Editing a nanobody against a Pantoea antirestriction protein, round by round

The surface covered by this nanobody is built mostly from helices of the target, an antirestriction protein from Pantoea. It mixes greasy and aromatic side chains with histidines, a few small polar residues and several acidic ones. A binder here has to lay hydrophobic side chains against the first group and place positive charge near the last.

Target sequence: MQEMNQARFAEGDARMSFLPMLFSSDFLRSEVNVYHYAERFLEGYKGGFWEFVQLPNGGGFMQPPGKEYRFQNPENWTDMIVSAEAAGIILTALVLNHRSWMHSHHDQEELCAHFCERYEQLMVYADTHTEGGAVFRALD

Starting nanobody: QVQLQESGGGLVQAGGSLRLSCAASGSIRRALFLGWYRQAPGKQREFVAISALIFKEYAGSVKGRFTISRDNAKNTVYLQMNSLEPEDTAVYYCNVKRRSTNYWGQGTQVTVSA

This is the structural model for those sequences.
């Protein structure tokens, strides 16, 4: 298989296997949580067709439809315009992080380790992203 | 490698307040979660509070009385403990999870007298 050097949209069979690859056996609940966070944090989000983005070093994120969103969280005073890609990174990171704690708290060590790895892979990608500063501020 | 140092423990009367601090010597920017646990003599270590990015969660026995917070610029985690009760007496430990590794401080003693 060709080695991935860039993030790319999952197509065909890769799309069908994406959520279990990202969230392991917890993928149904994790996917729902991503959509709920989109509803909570993205102004004007109305659902739609999401892209599944594969990362070159493993893992990925879910990207909402459209071009950009206003990400708002009054609790940490975040209010900024980000691309749909950056929004997807933020929302997926939130789910990976929160679910990793839930798995740890419930003694599900294998699931926790999986979510930890996917979270680290996503943060490495965010570090090199042009919107990395916005992503890390939203997650703060 | 992350090293953690708790402070702010001590002796306090029931109904009083304490604020615990946990200073981290390494970067906690990518930490999965940061939290507080406690262990009373003869008991297992138990969960008190967690901060996971924008999320905070508390053990039922402390909810409404304790507040976790963090200052990323100072690499410091705090636990504000109000309305303290004798059953809160324990050694309190700071915890940081990064990747698959849990880092623990040495603990700070909190003693609540009637």
């Amino acid at each position: 298989m060709q080695e991935m050097n860039q993030a790319r949209f999952a197509e065909g069979d890769a799309r069908m296997s994406f959520l279990p690859m990202l969230f392991s056996s917890d993928f149904l609940r994790s996917e729902v949580n991503v959509y709920h966070y989109a509803e909570r944090f993205l102004e004007g989000y109305k659902g739609g067709f999401w892209e599944f983005v594969q990362l070159p070093n493993g893992g990925g994120f879910m990207q909402p439809p459209g071009k950009e969103y206003r990400f708002q969280n009054p609790e940490n005073w975040t209010d900024m315009i980000v691309s749909a890609e950056a929004a997807g990174i933020i929302l997926t990171a939130l789910v990976l992080n929160h679910r990793s704690w839930m798995h740890s708290h419930h003694d599900q060590e294998e699931l926790c380790a999986h979510f930890c790895e996917r979270y680290e892979q996503l943060m490495v990608y965010a570090d090199t992203h042009t919107e990395g500063g916005a992503v890390f501020r939203a997650l703060d | 490698q992350v090293q953690l140092q708790e402070s702010g423990g001590g002796l306090v009367q029931a109904g009083g307040s304490l604020r615990l601090s946990c200073a981290a010597s390494g970067s906690i920017r990518r930490a999965l979660f940061l939290g507080w646990y406690r262990q009373a003599p003869g008991k297992q270590r138990e969960f008190v509070a967690i901060s996971a990015l924008i999320f905070k969660e508390y053990a039922g026995s402390v909810k409404g009385r304790f507040t976790i917070s963090r200052d990323n610029a100072k690499n410091t985690v705090y636990l504000q403990m109000n309305s303290l009760e004798p059953e809160d007496t324990a050694v309190y430990y700071c915890n940081v999870k990064r990747r698959s590794t849990n880092y623990w401080g040495q603990g700070t003693q909190v003693t609540v007298s009637a």

Residues are numbered sequentially along each chain as shown, not by an antibody scheme. Every structure and every verdict on binding below was computed, and none was measured in an experiment.

In the starting model, the binder's CDR2 did much of the greasy work. I50 lay against target W101, L53 against L94, N97, Y119 and L139, I54 against F41 and L94, and F55 against Y37, L94 and H98. From CDR1, F33 met W101 and S104, L32 met C116 and Y119, and R29 and R30 formed salt bridges with acidic target residues, D127 for both and E120 for R30 alone. CDR3 made no substantial contact. Each round below edited the parent sequence, meaning the best design up to that point.

The first round tried A52S in CDR2. The variant was less likely to bind, by the model, so A52 stayed. Alanine had only grazed target N97, while serine formed a hydrogen bond with it. Nearby, the binder's F55 lost Y37 and L94 and gained W101. The new polar contact perhaps did not make up for that disturbed aromatic packing.

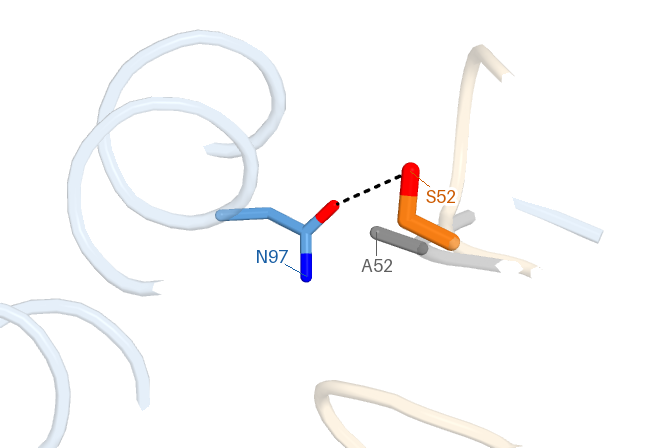
A52S in close-up, with the old side chain gray, the new one orange and target residue N97 blue. The close-ups each come from a single predicted structure, whose polar contacts are dashed; only those that persist from model to model count as bonds in the text.

The next round placed a larger, greasy side chain at the same position, A52L. This variant was more likely to bind, by the model, and became the parent sequence. L52 reached target H98 and W101, which alanine had not. F55 gained F41 and gave up H98. The likely benefit was size: leucine offers more hydrophobic surface to W101.

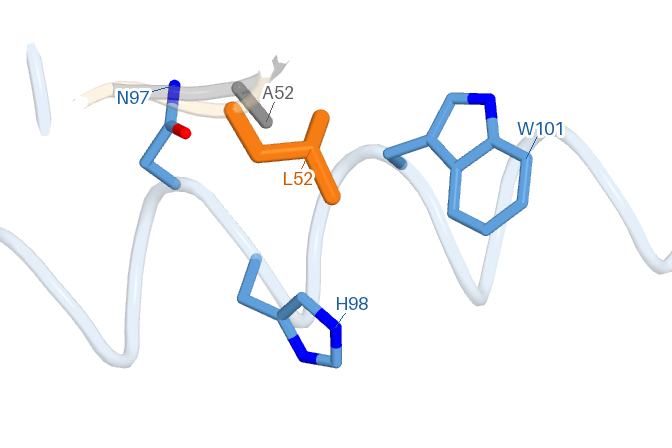
A52L beside target residues N97, H98 and W101.

F33V in CDR1 and R99Y in CDR3 were then made together. The pair was much less likely to bind, by the model, and was dropped. F33 had rested on target S100 and W101; V33 only brushed W101. Residue 99 touched C116 and E120 lightly both before and after. Binder residues F47 and L52 also lost contacts, although R70 gained a salt bridge with D140. Valine's smaller, non-aromatic side chain may have been the problem, but the round did not separate the two edits.

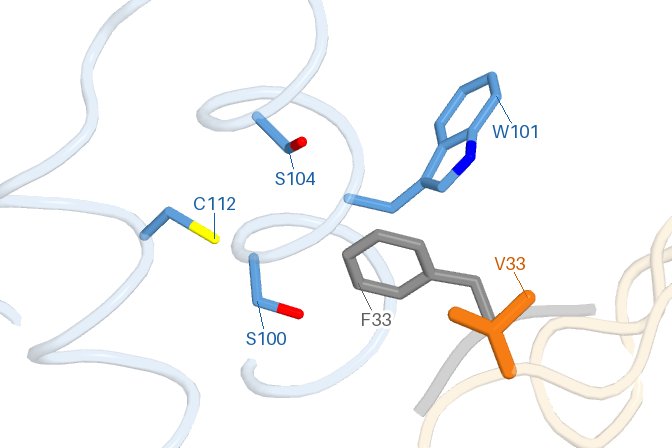
F33V beside target residues S100, W101, S104 and C112.

Two CDR1 edits followed, R30F and L32F. Together they were less likely to bind, by the model, and the parent sequence was unchanged. R30 had held a salt bridge with target D127, which F30 replaced with packing against F136. F32 kept the backbone hydrogen bond to N97 and touched more of the target than L32 had, adding S100 and F115. Losing the positive charge beside D127 is a plausible cost, though the effect of each edit remains unknown.

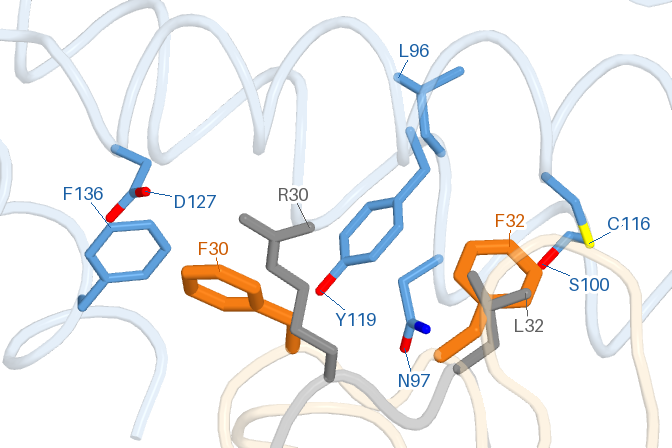
R30F and L32F, with target residues N97, S100, C116, Y119, D127 and F136 among those drawn.

Position 52 was edited again, this time with L52P. The variant was much less likely to bind, by the model, and L52 was kept. Proline still met target W101 but lost H98. The binder's F47 came away from W101 and H105, and F55 exchanged F41 for H98. Proline's smaller side chain probably filled the space beside H98 less well.

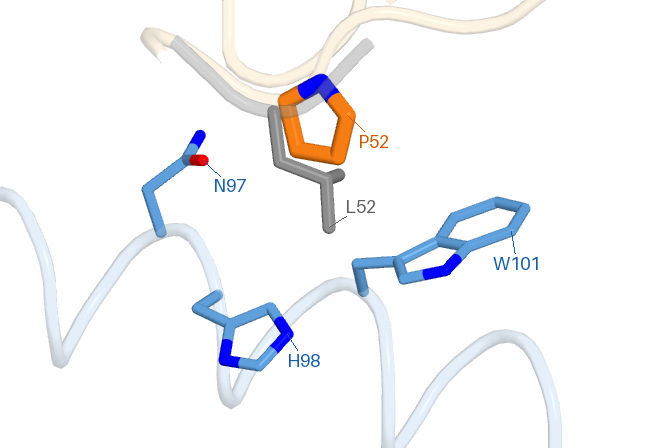
L52P beside target residues N97, H98 and W101.

L32N put a polar side chain in the middle of CDR1. The variant was more likely to bind, by the model, and N32 entered the parent sequence. Yet L32 had packed against target C116 and Y119, and N32 did not. What remained was the hydrogen bond from residue 32's backbone to N97. The listed contacts do not explain this gain.

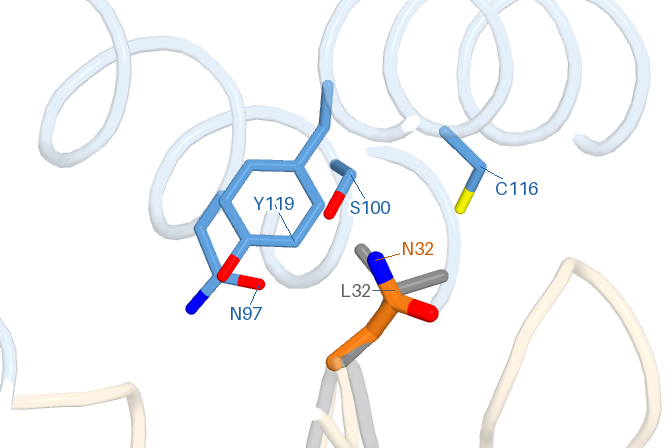
L32N beside target residues N97, S100, C116 and Y119.

The following round combined N32I with L34M, both in CDR1. The pair was more likely to bind, by the model, and both edits were carried forward. I32 kept the backbone bond to target N97 and lay against C116, Y119 and E120. Residue 34 had no steady contact with the target in either form. Isoleucine's greasy surface may suit C116 and Y119, but L32 had touched those residues too and had ranked below N32, so contact alone is not the whole account. M34's share is unknown.

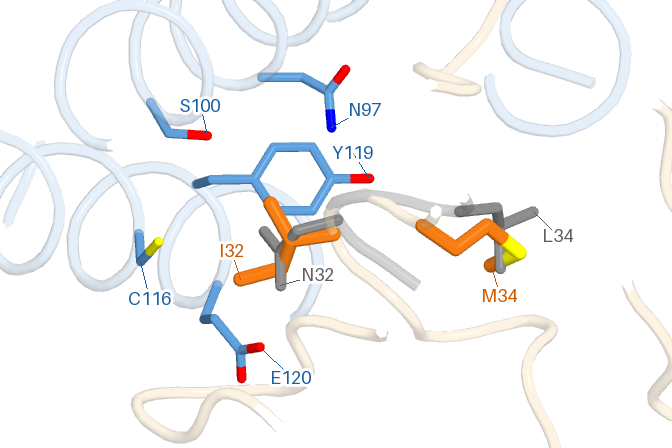
N32I and L34M, with target residues N97, S100, C116, Y119 and E120.

F55I changed an aromatic residue in CDR2. The variant was much less likely to bind, by the model, and F55 stayed. I55 still touched target Y37 and F41 and even added H98, while the backbone hydrogen bond from the binder's L53 to N97 disappeared. Since the side chain's contacts were not fewer, the loss of the aromatic ring is the likelier reason.

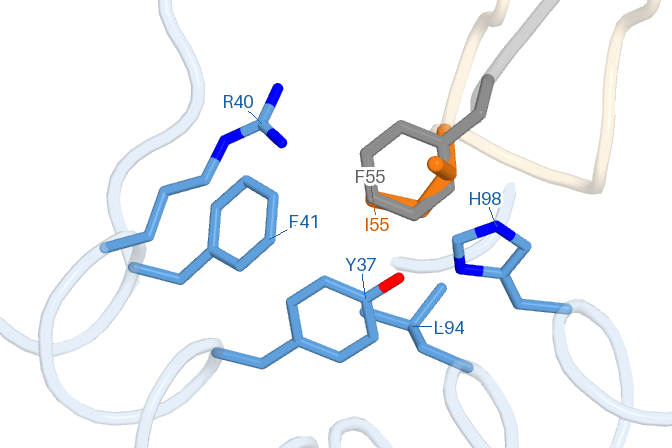
F55I beside target residues Y37, R40, F41, L94 and H98.

R99G stripped a long, charged side chain from CDR3. The variant was about as likely to bind as the parent sequence, by the model, and R99 was retained. Both residues only grazed target C116 and E120. This arginine was probably contributing little in this pose.

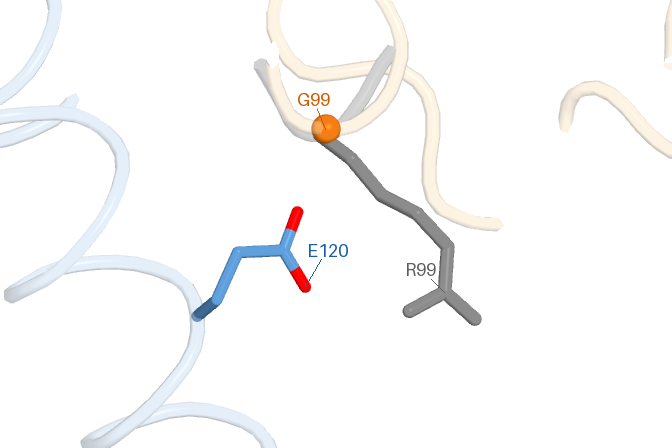
R99G beside target residue E120.

F55L tested another greasy but non-aromatic residue at position 55. It was much less likely to bind, by the model, and was not kept. L55 touched target Y37 and H98 but lost F41. As with isoleucine, a hydrophobic side chain without a ring seemed a poor substitute among these aromatic neighbors.

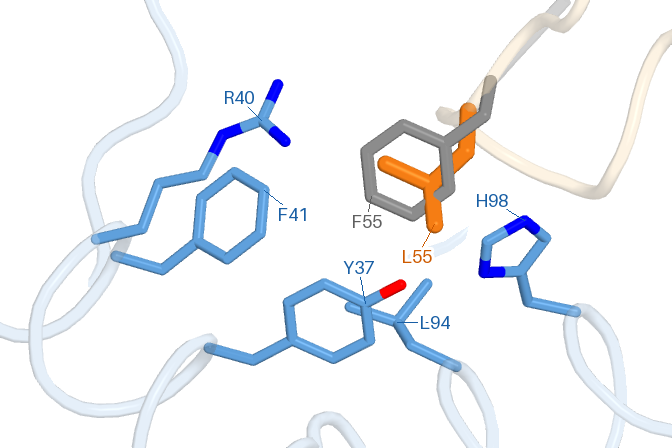
F55L beside target residues Y37, R40, F41, L94 and H98.

L52P returned in the next round, joined by L53E. The pair was much less likely to bind, by the model, and neither edit was kept. P52 made only slight contact with target N97 and D140. E53 lost all of L53's contacts with L94, N97, Y119 and L139, and sat near the target's E75, which is also negative. That repulsion may have added to the harm, but L52P had already done badly alone, so the share due to L53E cannot be read from this round.

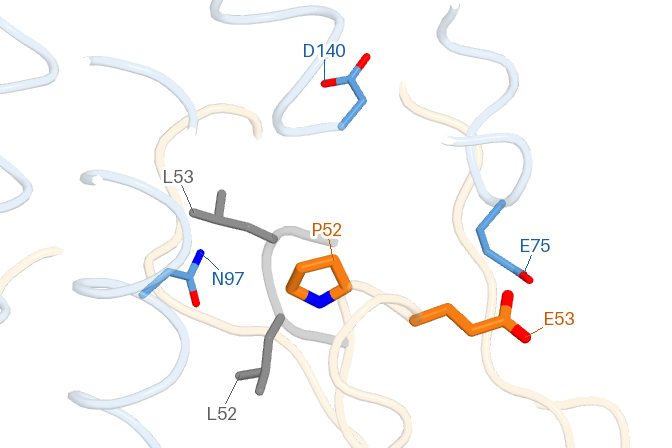
L52P and L53E, with the old binder laid onto the new pose, beside target residues E75, N97 and D140.

F33W enlarged an aromatic side chain in CDR1. The variant was more likely to bind, by the model, and W33 joined the parent sequence. F33 had met target S100 and W101; W33 kept both and added S104 and C112. The binder's R70 gained a salt bridge with D140, while L53 lost its backbone bond to N97. A larger aromatic surface is the likely advantage, in keeping with the poor showing of the pair that included V33.

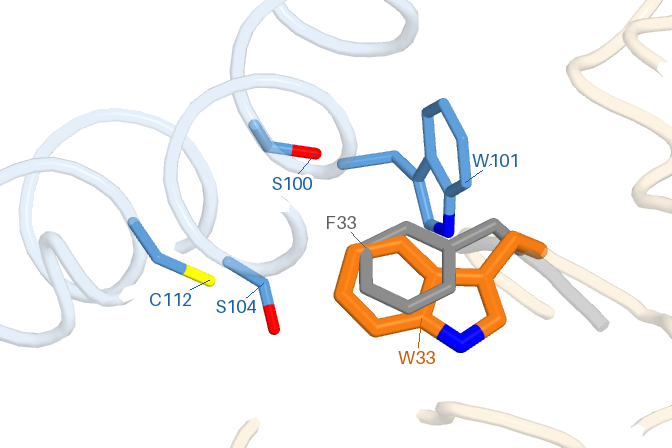
F33W beside target residues S100, W101, S104 and C112.

R29N removed a positive charge from CDR1. The variant was about as likely to bind as the parent sequence, by the model, so R29 stayed. The salt bridge this arginine had made with D127 in the starting model was already absent from the parent, where R29 only skimmed target F136. N29 had no steady contact at all. With so little contact to lose, a neutral result is unsurprising.

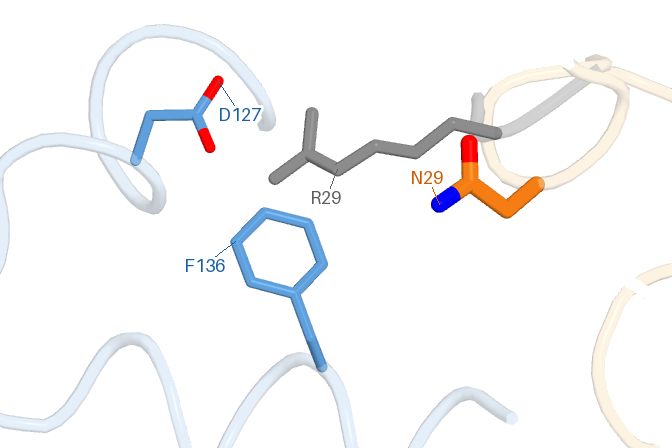
R29N beside target residues D127 and F136.

I50N and F55Y, both in CDR2, were tried together. The pair was much less likely to bind, by the model, and was set aside. In the parent, I50 lay against target W101, and F55 against Y37, F41, L94 and H98. The variant had no placement reliable enough to compare contacts. Polar asparagine in place of greasy isoleucine beside W101 may have hurt, but this round could not isolate it.

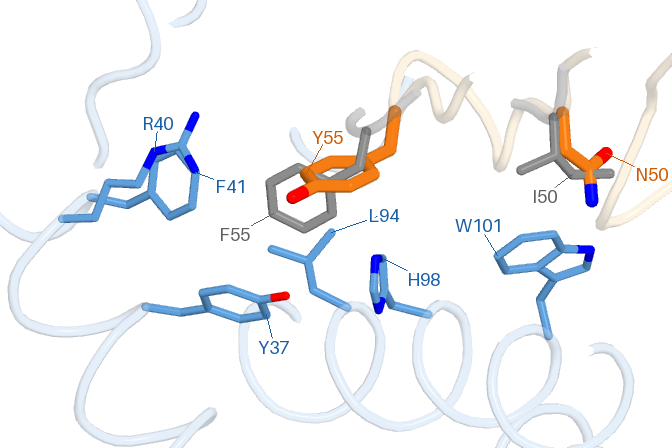
I50N and F55Y, with the variant laid onto the earlier design's pose, beside target residues Y37, F41, L94, H98 and W101.

R30K and L53Y came next. Together they were much less likely to bind, by the model, and both were dropped. K30 kept the salt bridge with target D127 but lost the one with E120. Y53 hydrogen-bonded to Y119 and still met N97, Y119 and L139, but left L94. Elsewhere, the binder's Y37 lost its hydrogen bond to W101, and R70 its salt bridge with D140. The weakened charge pairing may have mattered, but the two edits were not separated.

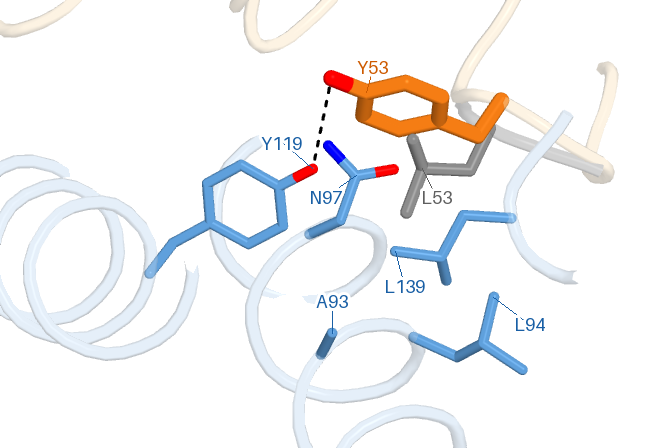
L53Y beside target residues A93, L94, N97, Y119 and L139.

F55Y was then tested alone. It was less likely to bind, by the model, and F55 remained. Y55 kept H98 but lost target Y37, F41 and L94. The binder's Y37 and R70 also lost their polar contacts with W101 and D140, while L53 regained its backbone bond to N97. Tyrosine is aromatic, so the ring alone was not enough; its added polar group probably suits this greasy area less well.

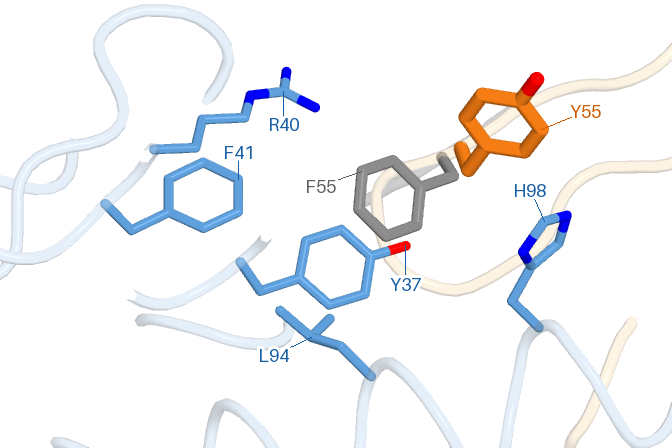
F55Y beside target residues Y37, R40, F41, L94 and H98.

R29I and L52I were combined in the next round. The pair was much less likely to bind, by the model, and the parent sequence stood. I29 had no steady contact with the target. I52 still met H98 and W101 and added N97, while the binder's Y37 lost its bond to W101 and F55 lost F41. Those losses seem modest for so large a drop, and the contacts do not settle which edit caused it.

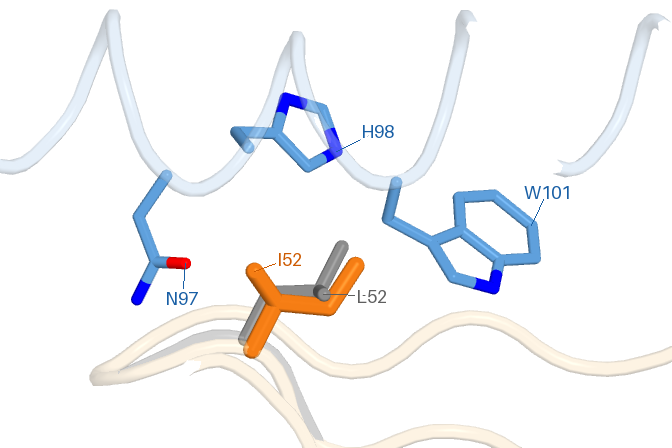
L52I beside target residues N97, H98 and W101.

L53R was paired with E57K, both in CDR2. The pair was less likely to bind, by the model, and was not adopted. R53 gained hydrogen bonds, from its backbone to target N97 and from its side chain to Y119 and the backbone of L139, but left L94. K57 kept E57's hydrogen bond to H98 and its contact with W101. Putting a charge where a greasy side chain had been may have cost more than the new bonds returned, though E57K could also have contributed.

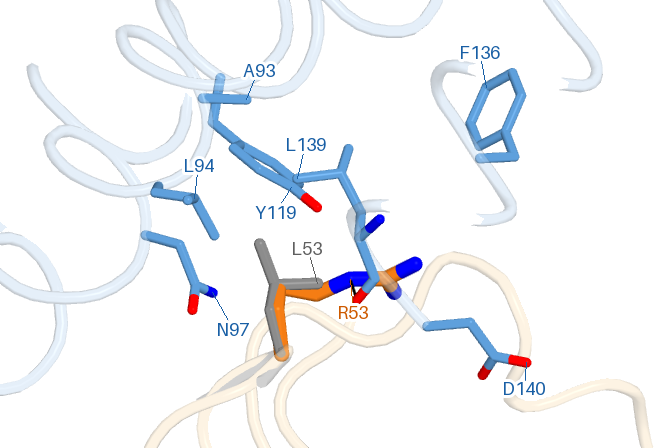
L53R, with target residues L94, N97, Y119, L139 and D140 among those drawn.

The best design overall was therefore the parent sequence set by F33W. It differs from the start by L32I, F33W, L34M and A52L, and was much more likely to bind than the start, by the model, with a confidently predicted interface.

Best design: QVQLQESGGGLVQAGGSLRLSCAASGSIRRAIWMGWYRQAPGKQREFVAISLLIFKEYAGSVKGRFTISRDNAKNTVYLQMNSLEPEDTAVYYCNVKRRSTNYWGQGTQVTVSA

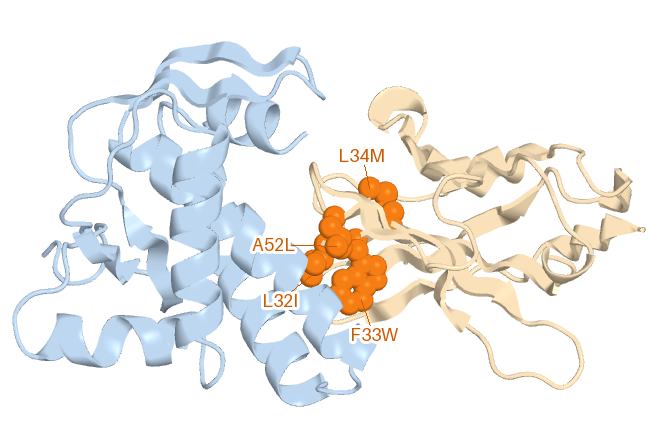
The whole complex, with the target pale blue, the binder pale orange and the side chains that differ from the start shown as orange spheres.

Taken together, the predictions favor a greasy, aromatic CDR2 supported by CDR1. At position 55 they favor phenylalanine: isoleucine, leucine and tyrosine each did worse alone beside Y37, F41, L94 and H98. At 33 they favor a large aromatic ring near W101, with tryptophan ahead of phenylalanine. At 52 they favor leucine over alanine, serine or proline; isoleucine fared badly only in a pair. Position 53 appears to want leucine, since glutamate, tyrosine and arginine all came in losing pairs, but none was tested alone. Greasy I50 beside W101 is likewise worth keeping, on weaker evidence.

Position 32 is less clear. Isoleucine was in the best design, yet asparagine beat leucine there, so greasiness is not a reliable guide. Near D127 and E120, keeping arginine at 30 is the cautious choice, as both replacements were in losing pairs. Positions 29 and 99 tolerated the loss of their charge and look like freer places to experiment. The main things to avoid are proline at 52, a non-aromatic residue at 55, and trading greasy contact for a new hydrogen bond on the assumption that the bond will pay for it.